# Nanobody variants against a GldM C-terminal domain-containing protein

The target is the gliding motility-associated protein GldM C-terminal domain-containing protein from Weeksellaceae.

Target sequence: MKSIFFHSRWYLMCLLFFGYTQSFAQLSQNQEGSPAQCTQKLKLISDKMMFTQNRQEKPVKVDIIIDPLSSTIKTILQEPGQKVPSERIYQIKNMNCTVNDNFTFGRVIYSVASNNPDGSFSSGEFLLEATKRGLFFSNTIDPPQDKAIIPITKFEKL

Starting nanobody, numbered sequentially along the chain: QVQLVESGGGLAKPGGSLRLSCVATGTISSKNYMGWYRQAPGKDRELVAEIDSDGIANYADSVKGRFTISRDDAKNAVYLQMSDLKSEDTAVYYCNIRMFDRILTFGFIREYWGQGTRVTVSS

All structures and binding effects described here are computed and await experimental confirmation.

## 1. Arg98 to Val and Phe106 to Leu

Per the model, binding after the CDR3 mutations Arg98 to Val and Phe106 to Leu falls sharply relative to the template (the best design so far, here the starting nanobody). No reliable pose emerges. Arg98 only grazes target Tyr11, whereas Phe106 lies against target Phe126, Phe137, Ser138, Asn139 and Ile150. Leucine may fill this largely hydrophobic site poorly, although the mutations are not tested separately. The template is retained.

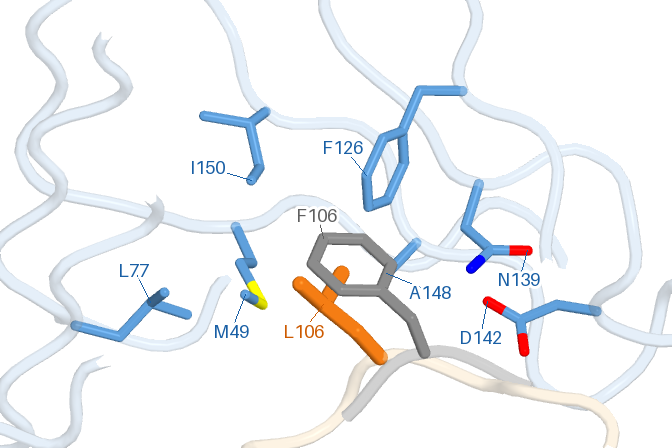
Phe106 to Leu near target Phe126, Asn139 and Ile150, with the old side chain gray, the new one orange and target residues blue. Here and below, any dashes link polar atoms that lie close in one sampled model; a bond that most other predictions lack is treated as absent in the text.

## 2. Lys31 to Arg, Arg102 to Lys and Arg110 to Lys

With Lys31 to Arg, Arg102 to Lys and Arg110 to Lys, predicted affinity decreases. Position 31, in CDR1, has no stable contact either way. Lys102 keeps the salt bridge to target Asp142 but merely touches Asp146, formerly a second ionic partner. Lys110 still meets target Asn116 but loses the Asp118 salt bridge and Ser120 hydrogen bond. Arginine's branched tip probably bridges neighboring polar groups better than lysine's amine. The template stands.

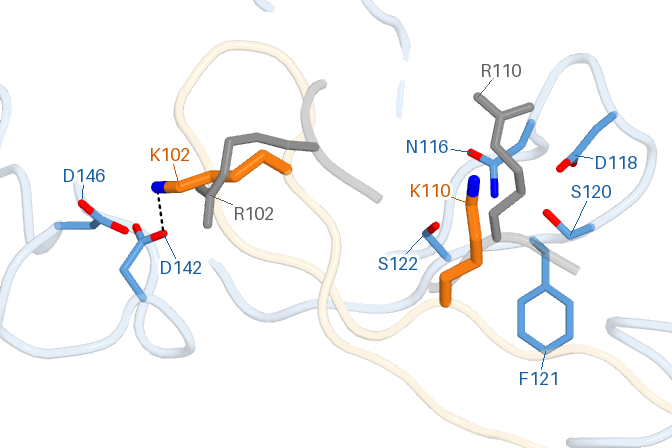
Arg110 to Lys and Arg102 to Lys with target Asp118, Ser120, Asp142 and Asp146.

## 3. Tyr33 to Ile and Arg98 to Lys

For Tyr33 to Ile and Arg98 to Lys, modelled binding improves over the template. The pose shifts: position 33, in CDR1, moves from target Phe6 to Phe5, and position 98 exchanges a glancing contact with target Tyr11 for packing against Leu12. The slimmer side chains may let this hydrophobic stretch of the target settle more comfortably. Both mutations enter the template.

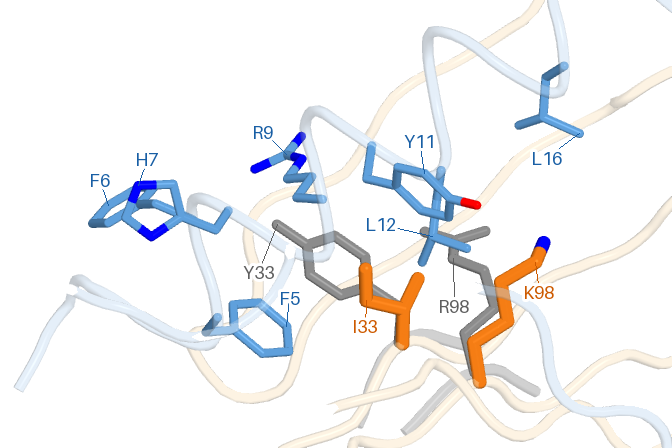
Tyr33 to Ile and Arg98 to Lys with target Phe5, Phe6, Tyr11 and Leu12.

## 4. Asn32 to Glu, Asp52 to Thr and Phe100 to Arg

Versus the template, the variant with Asn32 to Glu, Asp52 to Thr and Phe100 to Arg is predicted to bind better. In a shifted pose, Glu32 and Arg100 both rest against target Trp10, replacing a marginal contact with Phe5 and packing against Ile4, respectively. Position 52, in CDR2, moves from target Phe5 to Tyr11. Binder Val2 gains a backbone hydrogen bond with target Asp118, while binder Tyr37 and Leu104 reach target Phe18 and Leu77.

Long charged side chains can lie along a tryptophan ring with their tips in water, which may help here, but no single mutation can be credited. All three are carried forward.

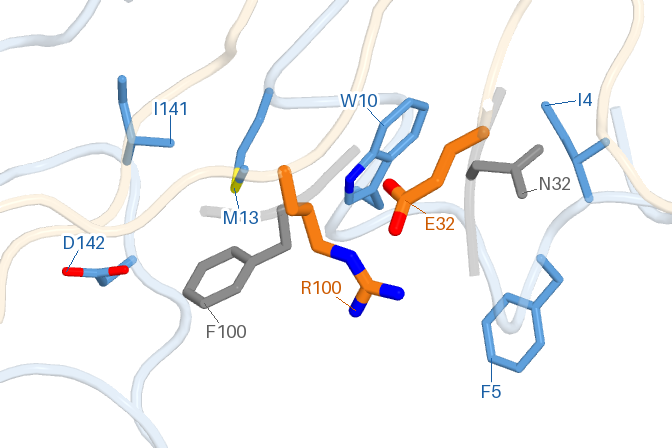
Phe100 to Arg and Asn32 to Glu with target Ile4, Phe5 and Trp10.

## 5. Arg100 to Trp, Asp101 to Asn and Gly107 to Asn

The variant combining Arg100 to Trp, Asp101 to Asn and Gly107 to Asn is a weaker predicted binder than the template. Trp100 extends beyond target Trp10 to Tyr11, Cys14, Leu15 and Ile141. Asn101 preserves the hydrogen bond to target Ser122, and Asn107 adds hydrogen bonds to target Asp142 and Asp146. However, the pose shifts, binder Val2 and Tyr37 lose their contacts, and Arg102 trades target Asp142 for Asp146. The local gains apparently fail to offset this rearrangement, and the template stays.

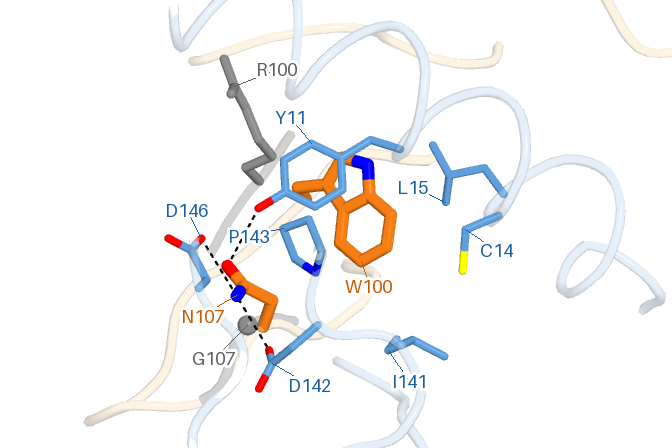
Gly107 to Asn and Arg100 to Trp with target Tyr11, Cys14, Asp142 and Asp146.

## 6. Ile33 to Val and Glu111 to Leu

Computed binding after Ile33 to Val and Glu111 to Leu drops far below that of the template. Ile33 sits against Trp10 and Cys14 on the target's helix, whereas the shorter valine holds no lasting contact. Leu111 keeps glutamate's packing and backbone pairing with target Phe121, but binder Val2 loses its bond to target Asp118. Lost helix packing is a plausible cause, though removing the charge may also matter. Neither mutation is kept.

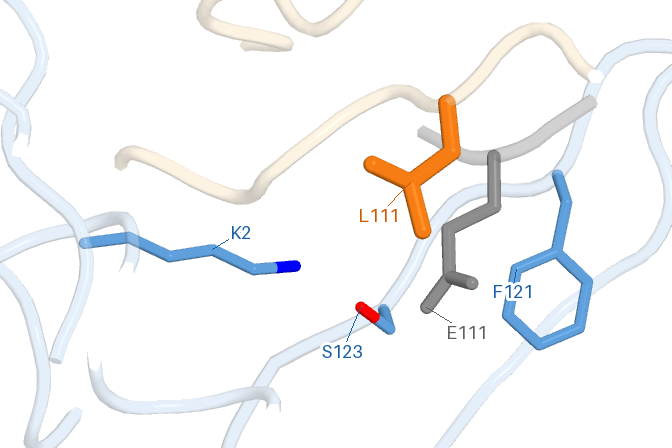
Glu111 to Leu with target Lys2, Phe121 and Ser123.

## 7. Phe106 to Tyr and Ile109 to Thr

As a result of Phe106 to Tyr and Ile109 to Thr, expected affinity decreases. In a shifted pose, Tyr106 leaves the site around target Phe126 and Phe137 for Asp142 and Asp146. Thr109 keeps its backbone pairing with target Ser123 but loses isoleucine's packing against Met13, Cys14 and Phe17. Both mutations introduce a hydroxyl into nonpolar surroundings, probably at a cost that a new salt bridge from binder Asp101 to target Arg88 cannot repay. The template is unchanged.

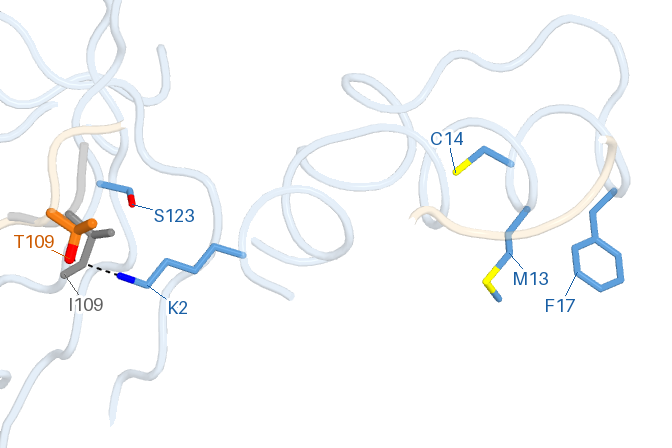
Ile109 to Thr with target Met13, Cys14, Phe17 and Ser123.

## 8. Thr105 to Ile and Phe108 to Trp

For Thr105 to Ile and Phe108 to Trp, predicted binding deteriorates severely. Ile105 adds target Leu77 and Ile150 to the existing Met49 contact. Trp108 meets the same target residues as phenylalanine: Tyr90, Val112, Ser122, Ser123, Gly124 and Phe126. Binder Asp101 and Val2 lose their hydrogen bonds to target Ser122 and Asp118. The larger ring may crowd the site, but the contacts hardly explain so large a decline. The template is retained.

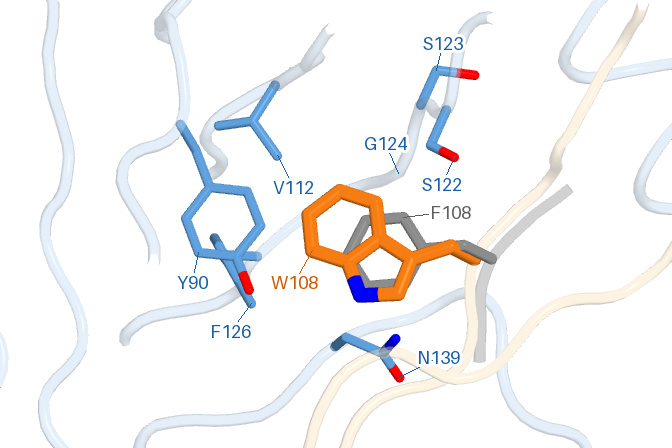
Phe108 to Trp with target Tyr90, Val112, Gly124 and Phe126.

## 9. Asn58 to Thr and Gly107 to Pro

Versus the template, the variant with Asn58 to Thr and Gly107 to Pro binds better in the model. Position 58, in CDR2, makes no persistent contact before or after. Gly107 forms backbone hydrogen bonds with target Asn139 and Asp142; proline instead packs against both and against Met13 and Ile141. Binder Leu104 gains target Phe126, while Tyr37 loses target Phe18. Proline is the likelier contributor, since its compact ring can fill space while stiffening the loop. Both mutations join the template.

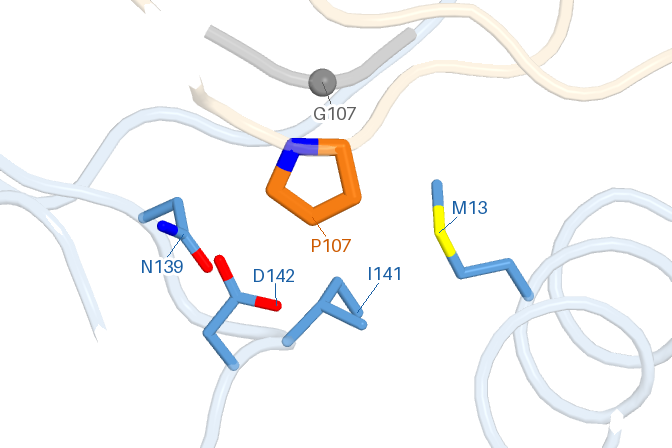
Gly107 to Pro with target Met13, Asn139, Ile141 and Asp142.

## 10. Arg100 to Tyr and Pro107 to Gly

The variant with Arg100 to Tyr and Pro107 to Gly is a weaker computed binder than the template. Tyr100 leaves target Trp10 for Tyr11 and Ile141 and forms a hydrogen bond to Asp142. Gly107 recovers its backbone bonds but gives up proline's packing. As the pose shifts, binder Ile33 slides from target Cys14 to Leu15 and Leu16, and Asp101 releases target Ser122. The result is consistent with a benefit from proline, though Tyr100 confounds the comparison. The template stands.

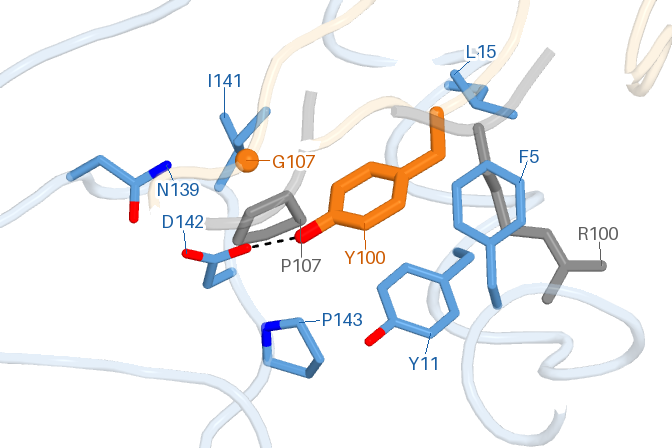
Pro107 to Gly and Arg100 to Tyr with target Tyr11, Asn139, Ile141 and Asp142.

## 11. Arg100 to Leu, Asp101 to Ser and Phe108 to Tyr

Per the model, binding after Arg100 to Leu, Asp101 to Ser and Phe108 to Tyr declines steeply. The complex cannot be placed with confidence. In the template, Arg100 meets target Trp10, Asp101 bonds to target Ser122, and Phe108 lies among target Tyr90, Val112 and Phe126. Together with variant 8, this suggests little room for a larger ring at 108, although the other mutations could be responsible. None is adopted.

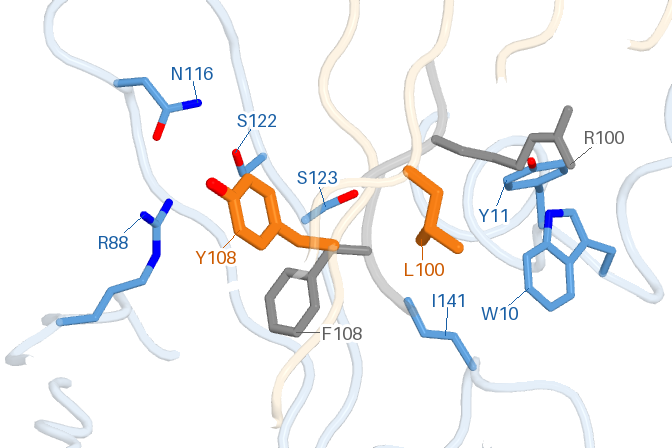
Phe108 to Tyr and Arg100 to Leu with target Trp10, Ser122 and Ser123.

## 12. Phe106 to Leu and Ile109 to Leu

With Phe106 to Leu and Ile109 to Leu, modelled affinity decreases greatly. No dependable pose results, as in variant 1, which shares Leu106. Both mutations preserve hydrophobicity, so shape probably matters: a flat ring against target Phe126 and Phe137, and perhaps isoleucine's branching against target Met13, Cys14 and Phe17. The template stays.

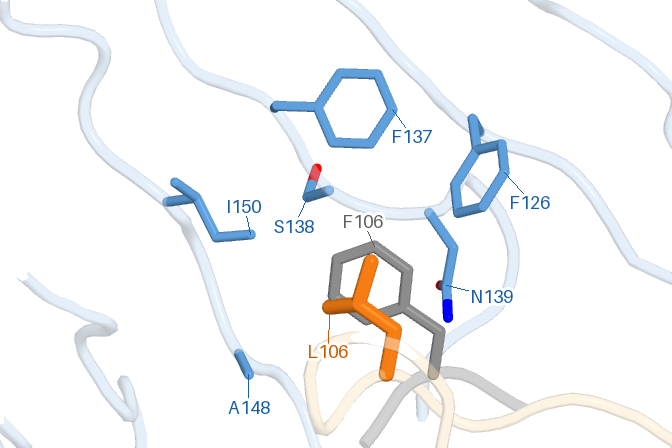
Phe106 to Leu with target Phe126, Phe137, Ser138 and Asn139.

## 13. Glu32 to Thr and Ile103 to Leu

For Glu32 to Thr and Ile103 to Leu, expected binding deteriorates sharply. Thr32 loses glutamate's contact with target Trp10, while Leu103 still touches target Arg88 and Tyr90. The pose shifts, and binder Val2, Ile33 and Pro107 lose target Asp118, Cys14 and Met13, respectively. A short side chain at 32 may loosen the hold on the helix, though an effect of Leu103 cannot be excluded. Neither mutation is retained.

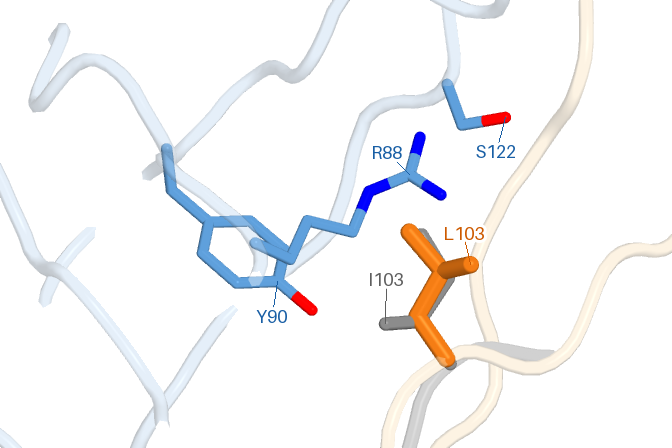
Ile103 to Leu with target Arg88, Tyr90 and Ser122.

## 14. Leu104 to Ile and Tyr112 to Leu

Versus the template, the variant with Leu104 to Ile and Tyr112 to Leu is predicted to bind far worse. Its pose is unresolved. In the template, Leu104 contacts target Leu77 and Phe126, while Tyr112 lies against target Asp118 and Ser120 and forms a hydrogen bond to the aspartate. Leucine's side chain cannot make that bond, and isoleucine's different branching may disturb the loop. The template is unchanged.

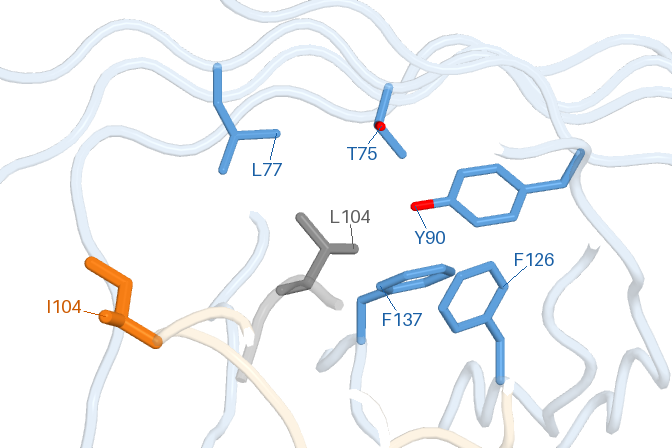
Leu104 to Ile, superimposed on the template's pose, with target Leu77, Tyr90 and Phe126.

## 15. Ile103 to Asn and Arg110 to Ser

The variant carrying Ile103 to Asn and Arg110 to Ser is a much weaker predicted binder than the template. It yields no trustworthy pose. Asparagine replaces a nonpolar side chain lying against target Arg88 and Tyr90. Serine lacks the charge and reach with which Arg110 engages target Asp118 and Ser120. Either loss could account for the result, and the template stands.

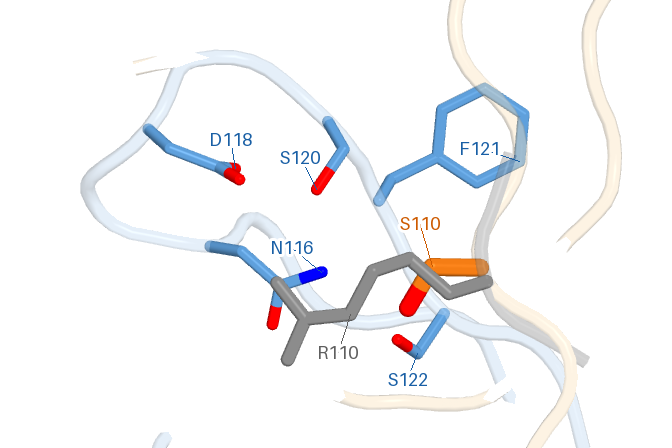
Arg110 to Ser, superimposed on the template's pose, with target Asn116, Asp118 and Ser120.

## 16. Thr105 to Ile and Arg110 to Lys

Computed binding after Thr105 to Ile and Arg110 to Lys moves downward from the template. Ile105 keeps target Met49 but exchanges Phe51 for Leu77. Lys110 retains the salt bridge to target Asp118 here, but loses Asn116 and, as in variant 2, the Ser120 hydrogen bond. Binder Ile33, Leu104 and Pro107 also shed contacts. Positive charge alone seems insufficient at 110, although Ile105 may share the cost. Neither mutation is kept.

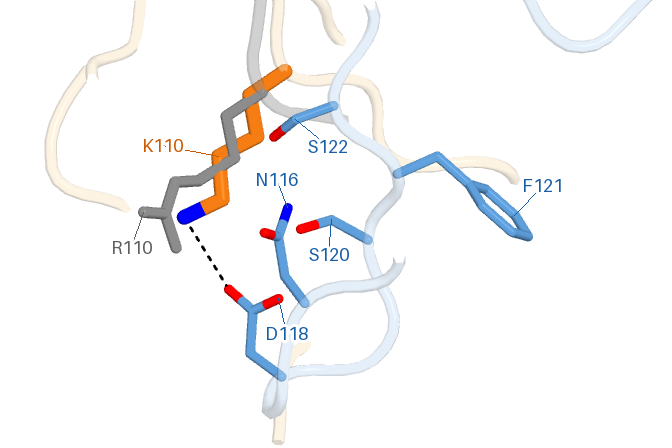
Arg110 to Lys with target Asn116, Asp118 and Ser120.

## 17. Pro107 to Ile and Ile109 to Ser

As a result of Pro107 to Ile and Ile109 to Ser, predicted affinity falls steeply. In a shifted pose, Ile107 loses target Met13 and Ile141 and lies against the acidic Asp142 and Asp146. Ser109, like threonine earlier, keeps the backbone pairing with target Ser123 but loses the helix contacts. Binder Arg102 also loses its salt bridge to target Asp142. Backbone pairing apparently cannot substitute for nonpolar packing, and the template is retained.

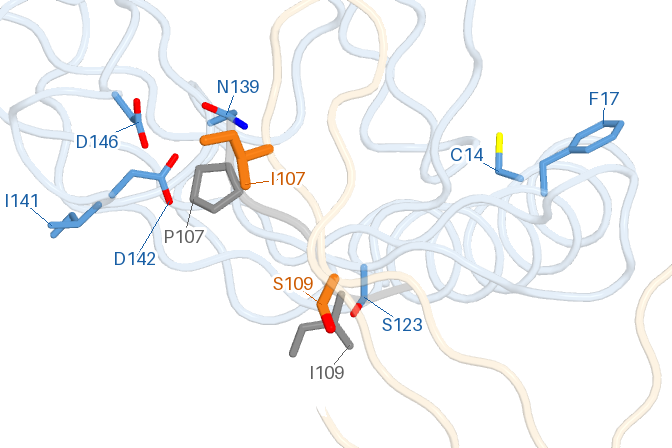
Pro107 to Ile and Ile109 to Ser with target Cys14, Phe17, Ser123 and Asp142.

## Final design and target preferences

Variant 9 is the best overall, with a confidently modelled interface and much stronger predicted binding than the starting nanobody. It carries Glu32, Ile33, Thr52, Thr58, Lys98, Arg100 and Pro107.

Final sequence: QVQLVESGGGLAKPGGSLRLSCVATGTISSKEIMGWYRQAPGKDRELVAEITSDGIATYADSVKGRFTISRDDAKNAVYLQMSDLKSEDTAVYYCNIKMRDRILTFPFIREYWGQGTRVTVSS

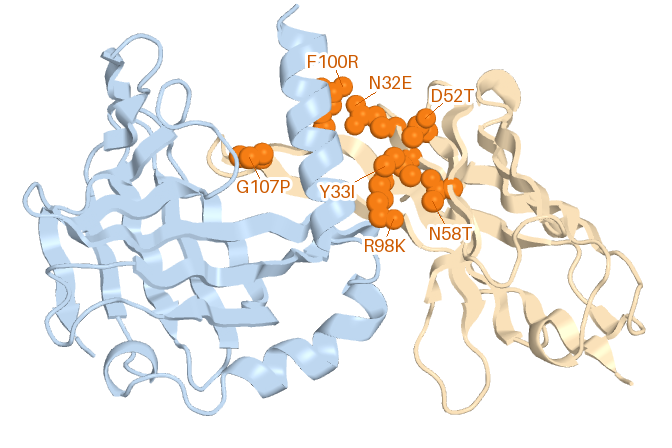
The final complex, with the target pale blue, the binder pale orange and side chains that differ from the start as orange spheres.

The predictions favor a binder whose CDR3 carries most of the interface, although mutations always come in groups, so individual preferences are inferred. Phenylalanines at 106 and 108 flank target Phe126, supported by aliphatic Ile103 and Leu104 and the small Thr105. Compact Pro107 and nonpolar Ile109 meet the target's helix at Met13, while the backbones of 109 and 111 pair with target Ser123 and Phe121. Ile33 and the long side chains of Glu32 and Arg100 hold the helix around target Trp10.

At the polar edges, the predictions favor Arg102 against target Asp142, Asp101 against target Ser122, and Arg110 and Tyr112 against target Asp118 and Ser120. They disfavor replacing either phenylalanine, polar residues at 109, shorter side chains at 32 or 33, lysine at 110, and added bulk that gains local contacts while disrupting those elsewhere.